# A minibinder on a helical face of proteasome subunit beta

The binder covered a helical surface of a eukaryotic proteasome subunit beta, where histidines lay among alanine, leucine, valine and other nonpolar side chains. All structures and outcomes here were computed predictions, and real binding may differ.

Target sequence: MDNTIQRLKAGEVNLGTSIMAVAYEGGVVIGADSRTTTGAYIANRVTDKLTHISDRIYCCRSGSAADTQAVADAVTHHLSLFSVLHGQPDVSTAAQLFSQIVYSNKEQLSAGIIVAGWDKHNGGSVYNVPLGGGVFKQPWAIGGSGSAYIYGYCDSNFRSGWNREQTLEFVKNALSLAMRRDGSSGGTIRMAAIDEEGVERHFVPGDKLPELAEKIC

Starting minibinder, 63 residues: PSDFERVFVRLFVELLEEAMREGKLSSKLFDLAERILRAAASDDYDGAIRLIHQFIREYKREQ

Folding the sequences together gives this model.
């Protein structure tokens, strides 16, 4: 269970209510809903929760908008200088840097982070950086309050060997299910497919979300 | 300053020192790096962070 909400201060914007990433043959898909809140109120219905970190590396963030933006900015700046010295960073390099910053401030930060991208050494990869730090390479990761509703779906339906289109469909369906069941999640779906050729953004407006989960219930 | 800001500044300073030793910085970037190091050494983390942002802007302009 994602507990980053427990650390939000009054008036803070809560970002990540449903976020996920999935590795596939040759790349990753990272995706999120678009709702942010302050307490019980919706602050933004169309937030872009996919954060660019470095070439071919993105994260999505749950918890405090301000805390996680500050962490993401710090990582982005560090990796800019890192690139001068060492060339393009691996996805794992980004994930470890997120973890170092989150761990050093675990009592004060409200942050859960999924790091996903492509690099020439490892291809597509997904790393979960939970509250309190740590770095866990996973075939798929989910986060935010909405993740509670889709653990079973993801565990039952994920298959290795998918292509990009199958993976995009899986992420869209999983996020749609979370958004229908989690009152803190909603709005639109934004996804990015990231591979050797680049980054392809996808947008699903709220009125075009799949209805599959409702019909199954 | 938060512990987050101290860690960020410390990690960035380690990379800056490496970049300065390797001679990979322009004169303007080298001057900014020295100012960042002095601010960090004086525990002026807010000042160091402002200078780091200036460093990154200048680095991007030079690319």
């Amino acid at each position: 269970m994602d507990n980053t909400i427990q650390r939000l201060k009054a008036g803070e914007v809560n970002l990540g209510t449903s976020i996920m990433a999935v590795a596939y043959e040759g790349g990753v898909v990272i995706g999120a809903d678009s709702r942010t809140t302050t307490g019980a109120y919706i602050a933004n219905r169309v937030t872009d929760k996919l954060t660019h970190i470095s070439d071919r590396i993105y994260c999505c963030r749950s918890g405090s908008a301000a805390d996680t933006q500050a962490v993401a900015d710090a990582v982005t700046h560090h990796l800019s200088l890192f690139s001068v010295l060492h060339g393009q960073p691996d996805v794992s390099t980004a994930a470890q840097l997120f973890s170092q910053i989150v761990y050093s401030n675990k009592e004060q930060l409200s942050a859960g982070i999924i790091v996903a991208g492509w690099d020439k050494h490892n291809g597509g990869s997904v790393y979960n950086v939970p509250l309190g730090g740590g770095v866990f390479k996973q075939p798929w990761a989910i986060g935010g309050s909405g993740s509670a509703y889709i653990y079973g779906y993801c565990d039952s339906n994920f298959r290795s060997g998918w292509n990009r289109e199958q993976t995009l469909e899986f992420v869209k369906n999983a996020l749609s299910l979370a958004m229908r069941r989690d009152g803190s999640s909603g709005g639109t779906i934004r996804m990015a497919a990231i591979d050797e050729e680049g980054v392809e953004r996808h947008f699903v407006p709220g009125d075009k979300l799949p209805e599959l989960a409702e019909k199954i219930c | 300053p938060s512990d987050f800001e101290r860690v960020f500044v410390r990690l960035f300073v380690e990379l800056l020192e490496e970049a300065m030793r390797e001679g990979k910085l322009s004169s303007k970037l080298f001057d900014l790096a020295e100012r960042i190091l002095r601010a960090a050494a004086s525990d002026d983390y807010d000042g160091a962070i402002r200078l780091i942002h200036q460093f990154i802007r200048e680095y991007k302009r030079e690319q």

Binder helix 1 ran from the target's Ala70 and Ile101, past His77 and His78, to a hydrophobic patch of Leu81, Phe82 and Leu85. Helix 3 lay alongside, against target His77, Leu81 and Val84. Each mutant carried one swap in the binder and was compared with the parent sequence, meaning the best design up to that point.

## Helices 1 and 3 along the target face

Leu16Phe was predicted to destabilize the complex. The helix 1 leucine had rested on target Leu81, and with phenylalanine the binder could not be placed reliably. Both side chains are hydrophobic, so the ring's size or shape was the likely problem.

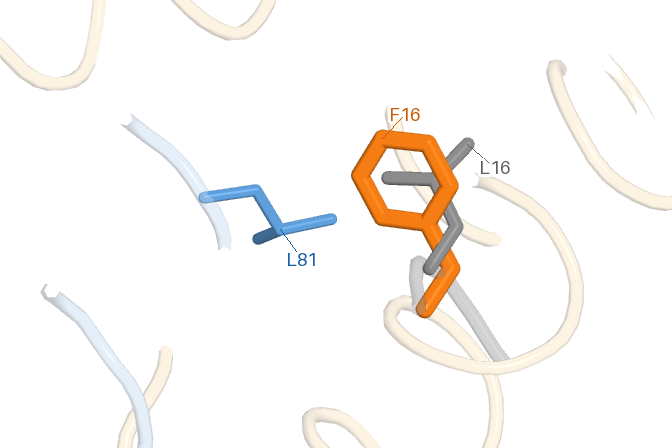
Leu16Phe beside target Leu81, with the old side chain in gray, the new one in orange and the target's residues in blue. Each close-up shows one of several predicted models, with close polar atoms joined by dashes; the text goes by what most predictions agree on, which may be fewer bonds.

Asp3Asn left computed binding about the same. Either residue at this helix 1 position only grazed target Ser104, Asn105 and Gln108, suggesting that the negative charge mattered little. The parent sequence kept its aspartate.

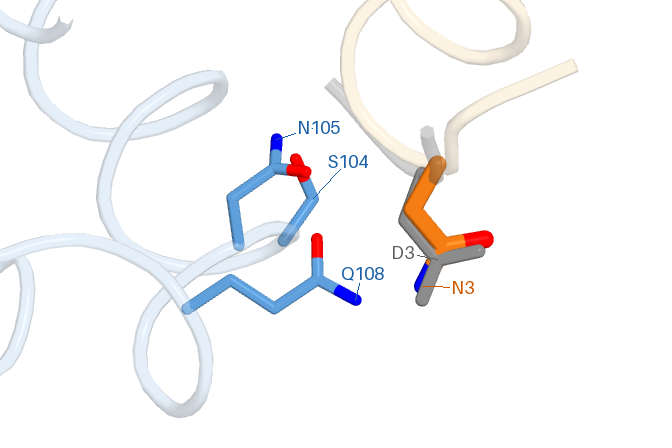
Asp3Asn with target Ser104, Asn105 and Gln108.

Phe4Tyr made no appreciable difference to predicted stability and was not kept. Phenylalanine had lain against target Ala70, Val71, Ala74 and Ile101, with a hydrogen bond from its backbone to Asn105. Tyrosine touched Ala70, Ile101 and Asn105 without that bond, so this end of helix 1 seemed to accept more than one arrangement.

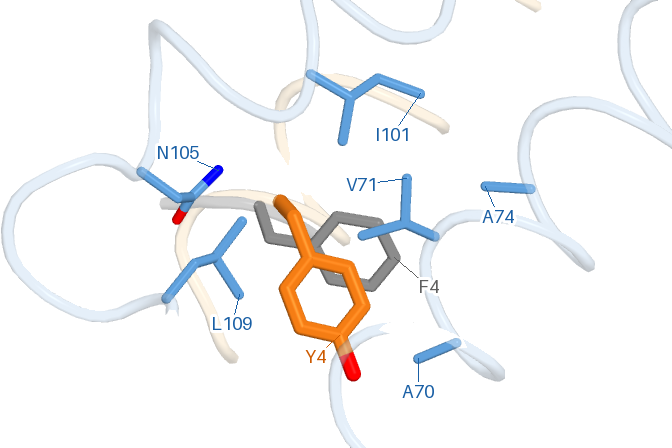
Phe4Tyr among target Ala70, Val71, Ala74, Ile101 and Asn105.

With Ile56Thr, in helix 3, computed binding held roughly steady. Threonine retained isoleucine's contact with target His77 and added a hydrogen bond to it, while binder Val7 lost touch with target Ser104. Gain and loss may have cancelled, and isoleucine stayed.

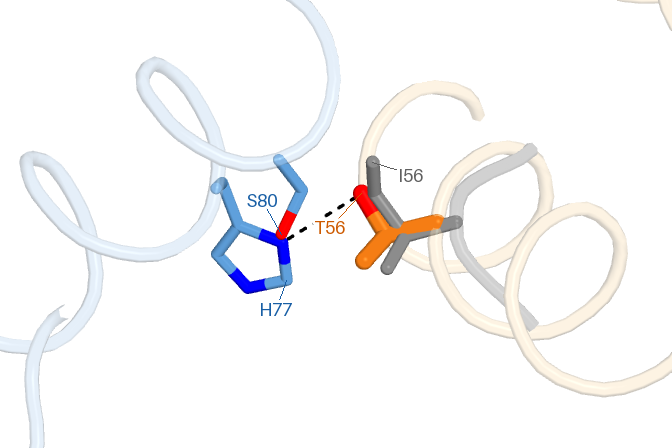
Ile56Thr near target His77 and Ser80.

Computed binding went down with Phe55Arg. The helix 3 phenylalanine had covered target Leu81, and the mutant had no dependable bound arrangement. A charged guanidinium group was probably a poor substitute for a nonpolar ring against leucine.

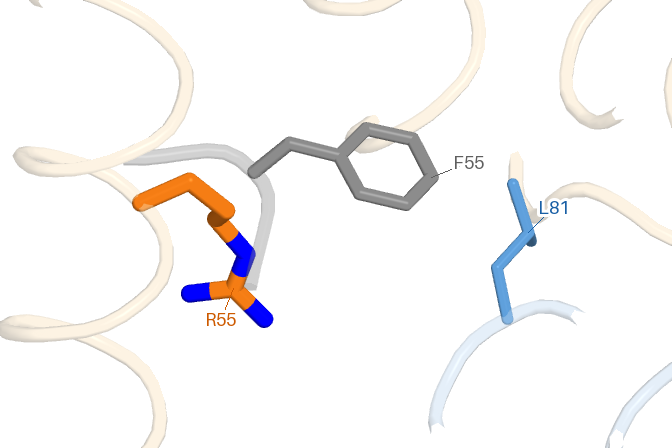
Phe55Arg laid onto the earlier design's pose, with target Leu81.

## Around the histidines and the binder's N-terminus

Phe8Tyr was predicted to stabilize the complex and entered the parent sequence. The helix 1 ring still sat on target Ala74 and His77, but now also hydrogen-bonded to His77, while binder His53 lost its own bond to that histidine. Tyrosine plausibly suited the spot because it offered a polar partner for the imidazole without giving up aromatic packing.

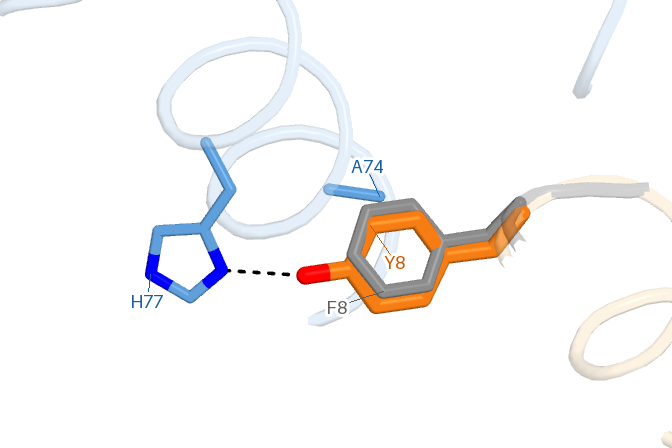
Phe8Tyr against target Ala74 and His77.

Pro1Ser was essentially neutral for computed binding and was not carried forward. The terminal proline had made no lasting target contact, whereas serine hydrogen-bonded to target Asn105 and touched Gln108. Elsewhere, binder Lys24 lost contact with target Leu85. A bond at a chain end may be worth little, since such ends tend to be mobile and well hydrated.

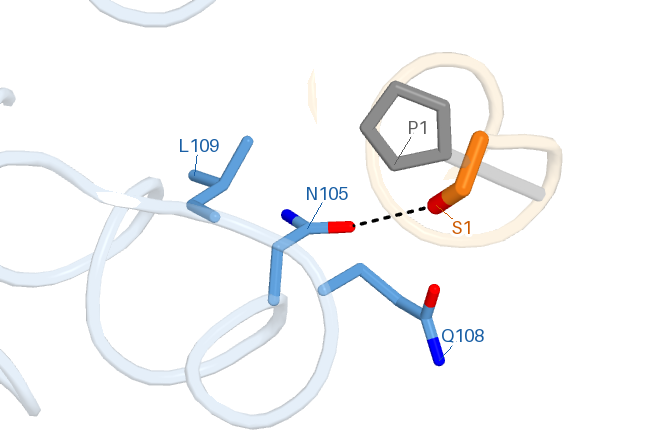
Pro1Ser with target Asn105, Gln108 and Leu109.

## Helix 1 over His78 and Leu81

Leu15Tyr sent computed binding sharply down. Leucine had nestled among target His78, Leu81, Phe82 and Leu85, and no convincing docking emerged with tyrosine. This largely nonpolar site probably could not accommodate a longer, rigid side chain with a polar tip.

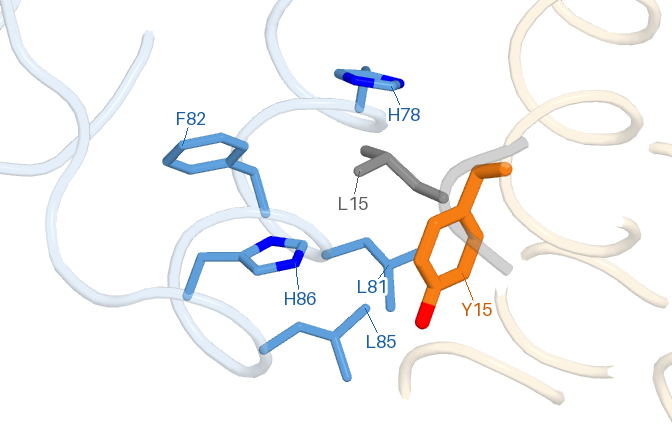
Leu15Tyr among target His78, Leu81, Phe82, Leu85 and His86.

Leu16Tyr was predicted to destabilize the complex severely. Where leucine had met target Leu81, tyrosine left the binder's placement uncertain. Together with the phenylalanine mutant, this suggested that aromatic rings fitted poorly here, with or without a hydroxyl.

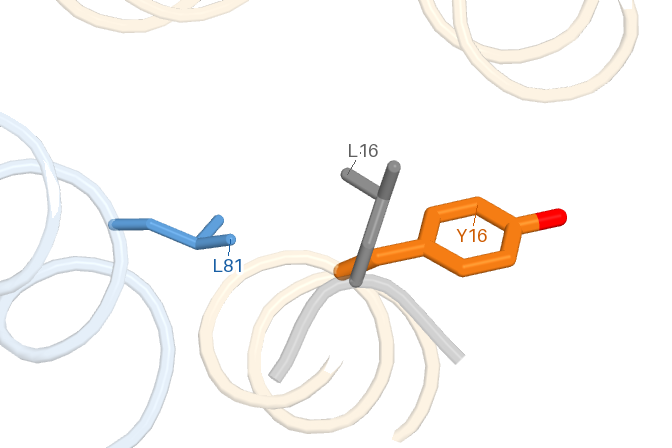
Leu16Tyr superimposed on the earlier design's pose, beside target Leu81.

For Phe12Arg, computed binding fell steeply. In the parent sequence, Phe12 had leaned on target His77 and Leu81, but the mutant gave no trustworthy complex. A long, positive side chain may have been unwelcome between a leucine and histidines, which can themselves take up positive charge.

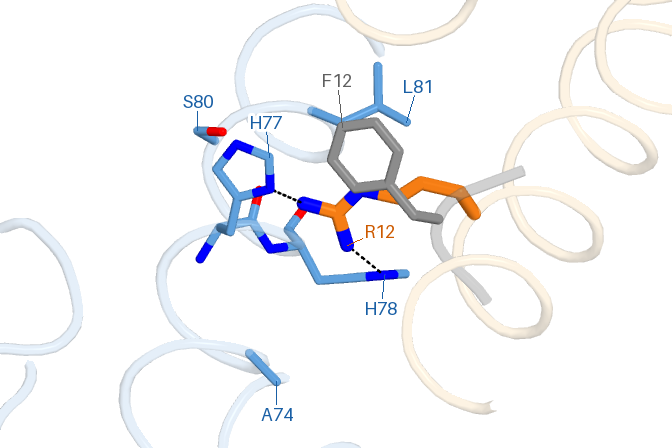
Phe12Arg with target Ala74, His77, His78, Ser80 and Leu81.

For Phe12Asp, computed binding rose steeply, and this mutant became the parent sequence. Aspartate gave up the ring's contact with target His77, still touched Leu81 and formed a hydrogen bond to His78. A short carboxylate is a good partner for a histidine NH, which could explain why it differed so much from arginine.

Contacts also shifted toward helix 3. Binder Phe55 gained target Leu85 and binder Ile56 gained target Ser80 and Leu81, while the binder's Glu18 and Lys24 let go of Leu85. Part of the benefit may have come from this reseating.

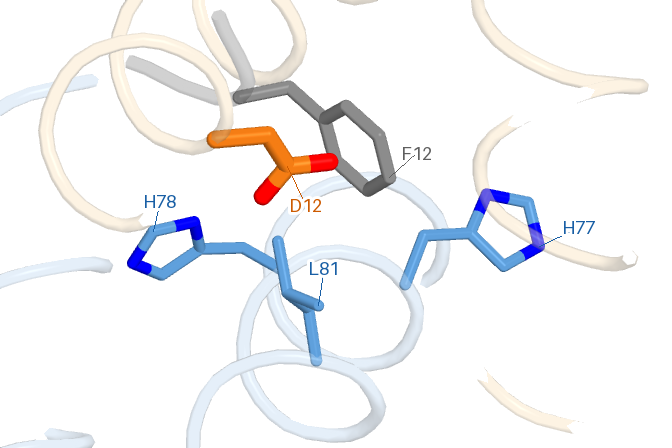
Phe12Asp with target His77, His78 and Leu81.

## Helix 3 and the scaffold behind it

Ile56Trp was predicted to destabilize the complex greatly. Isoleucine by then lay against target Ser80, Leu81 and Val84, and the mutant could not be docked with any certainty. Since the smaller threonine had been tolerated in an earlier parent sequence, the indole's bulk was the likely cause.

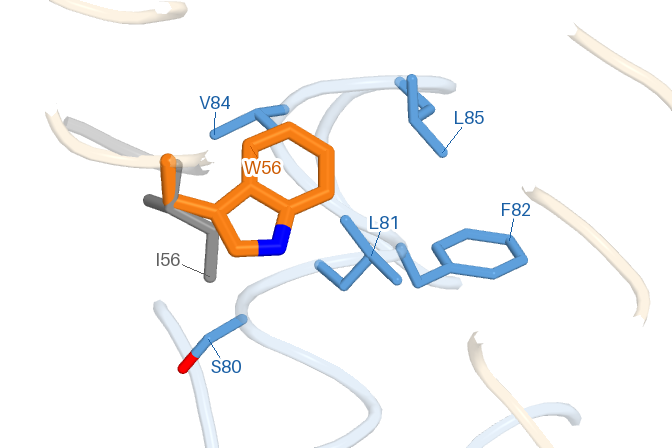
Ile56Trp laid onto the earlier design's pose, with target Ser80, Leu81, Phe82, Val84 and Leu85.

Ser42Ala hardly moved computed binding, and serine was retained. Neither residue made a persistent contact with the target, consistent with this helix 2 position lying outside the interface.

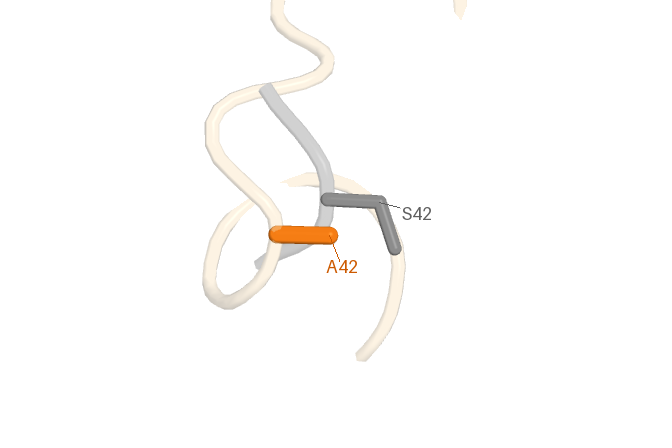
Ser42Ala, with no target residue near enough to be drawn.

Phe55Trp lowered computed binding. Tryptophan touched target Leu81 and Leu85 just as phenylalanine had, so the contacts did not explain the loss.

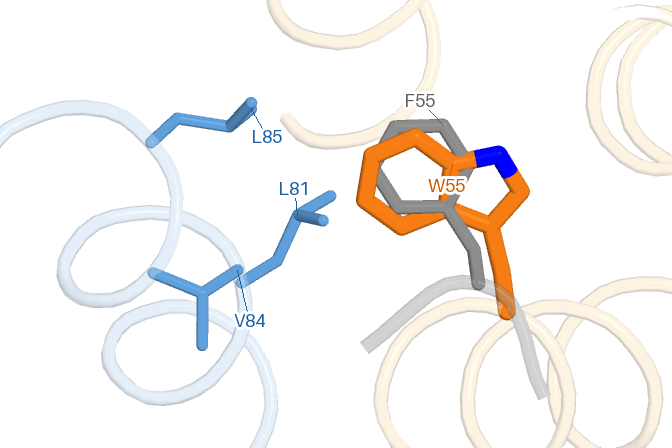
Phe55Trp beside target Leu81, Val84 and Leu85.

## The contact face of helix 1 and the adjoining loop

Leu15His brought a large predicted destabilization. Leucine had contacted target His78, Leu81 and Phe82, whereas histidine kept only Phe82 and hydrogen-bonded to target His86. The new bond apparently could not repay the lost packing. As with tyrosine, a flat, partly polar ring seemed a poor replacement for a branched aliphatic chain.

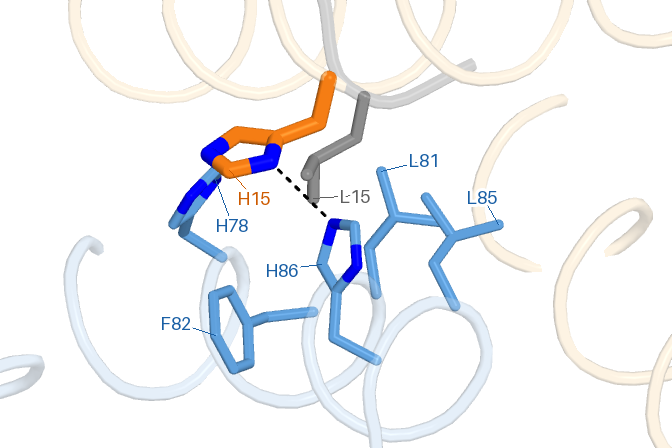
Leu15His among target His78, Leu81, Phe82, Leu85 and His86.

Computed binding went far down with Asp12Leu. Leucine touched target His78 but lost aspartate's hydrogen bond to it and the contact with Leu81. Binder Phe4 regained its backbone bond to target Asn105, and binder Val7 its contact with target Ser104, without making up the difference. This supported the inference that position 12 needed a short hydrogen-bond acceptor more than hydrophobic surface.

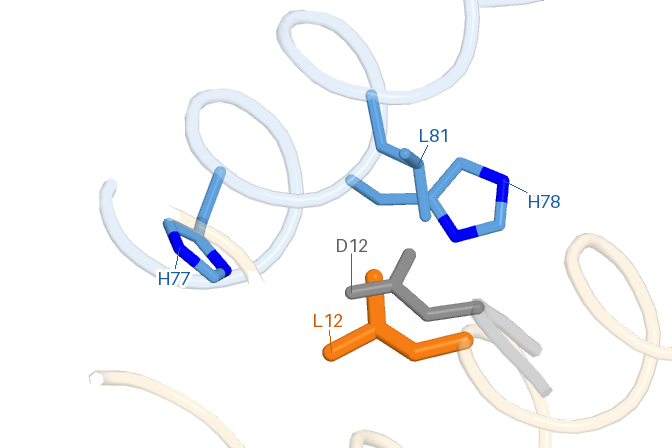
Asp12Leu with target His77, His78 and Leu81.

Phe4Pro raised computed binding and joined the parent sequence. Phenylalanine had touched target Ala70, Val71, Ile101 and Leu109. Proline kept only Ala70 and Ile101, while binder Val7 also settled onto Ile101. Proline is often tolerated in a helix's first turn, and it may have stiffened this end or let it sit closer, though the contacts alone did not establish why.

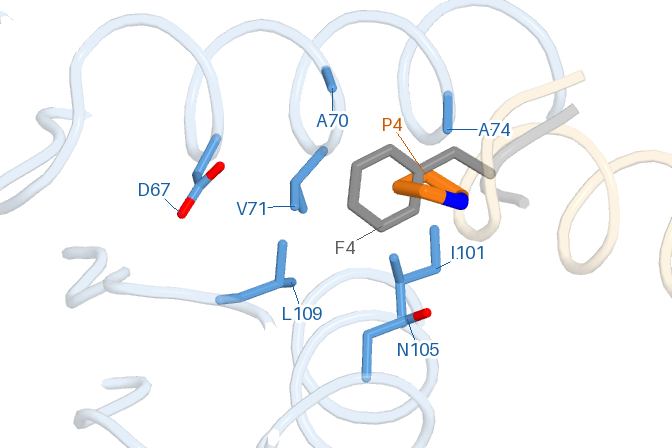
Phe4Pro among target residues including Ala70, Val71, Ile101 and Leu109.

Lys24Met was predicted to destabilize the complex strongly and was dropped. The loop lysine no longer had a steady target contact, yet methionine left the binding mode unresolved. The contacts offered no explanation.

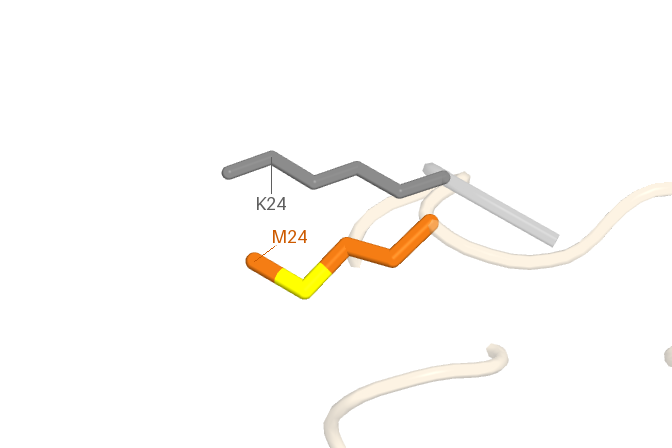
Lys24Met laid onto the earlier design's pose, with no target residue close enough to be drawn.

## The interface as a whole

The best design was Phe4Pro/Phe8Tyr/Phe12Asp, with a confidently modelled interface and computed binding far above that of the start.

Final sequence: PSDPERVYVRLDVELLEEAMREGKLSSKLFDLAERILRAAASDDYDGAIRLIHQFIREYKREQ

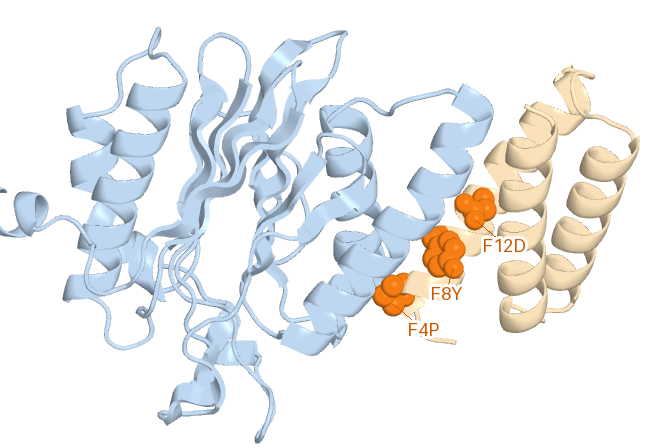
The final complex, with the target in pale blue, the binder in pale orange and side chains that differ from the start as orange spheres.

The predictions favored a binder that gave the target's central histidines polar partners: Tyr8 to pack on and bond to His77, and a short carboxylate, Asp12, to bond to His78. Over the target's hydrophobic patch from Leu81 to Leu85, they favored leucines at binder positions 15 and 16, phenylalanine at 55 and a modestly sized residue such as isoleucine at 56. A compact proline at position 4 suited the Ala70 and Ile101 edge. Binder Val7, Leu11, Tyr59 and Lys60 completed the interface but were never varied.

The predictions disfavored rings at 15 and 16, tryptophan at 55 and 56, arginine at 12 and 55, a return to a hydrophobic residue at 12, and methionine at loop position 24. New hydrogen bonds were not enough in themselves: those that accompanied better computed binding joined helix 1 to target His77 or His78 while the hydrophobic patch stayed covered.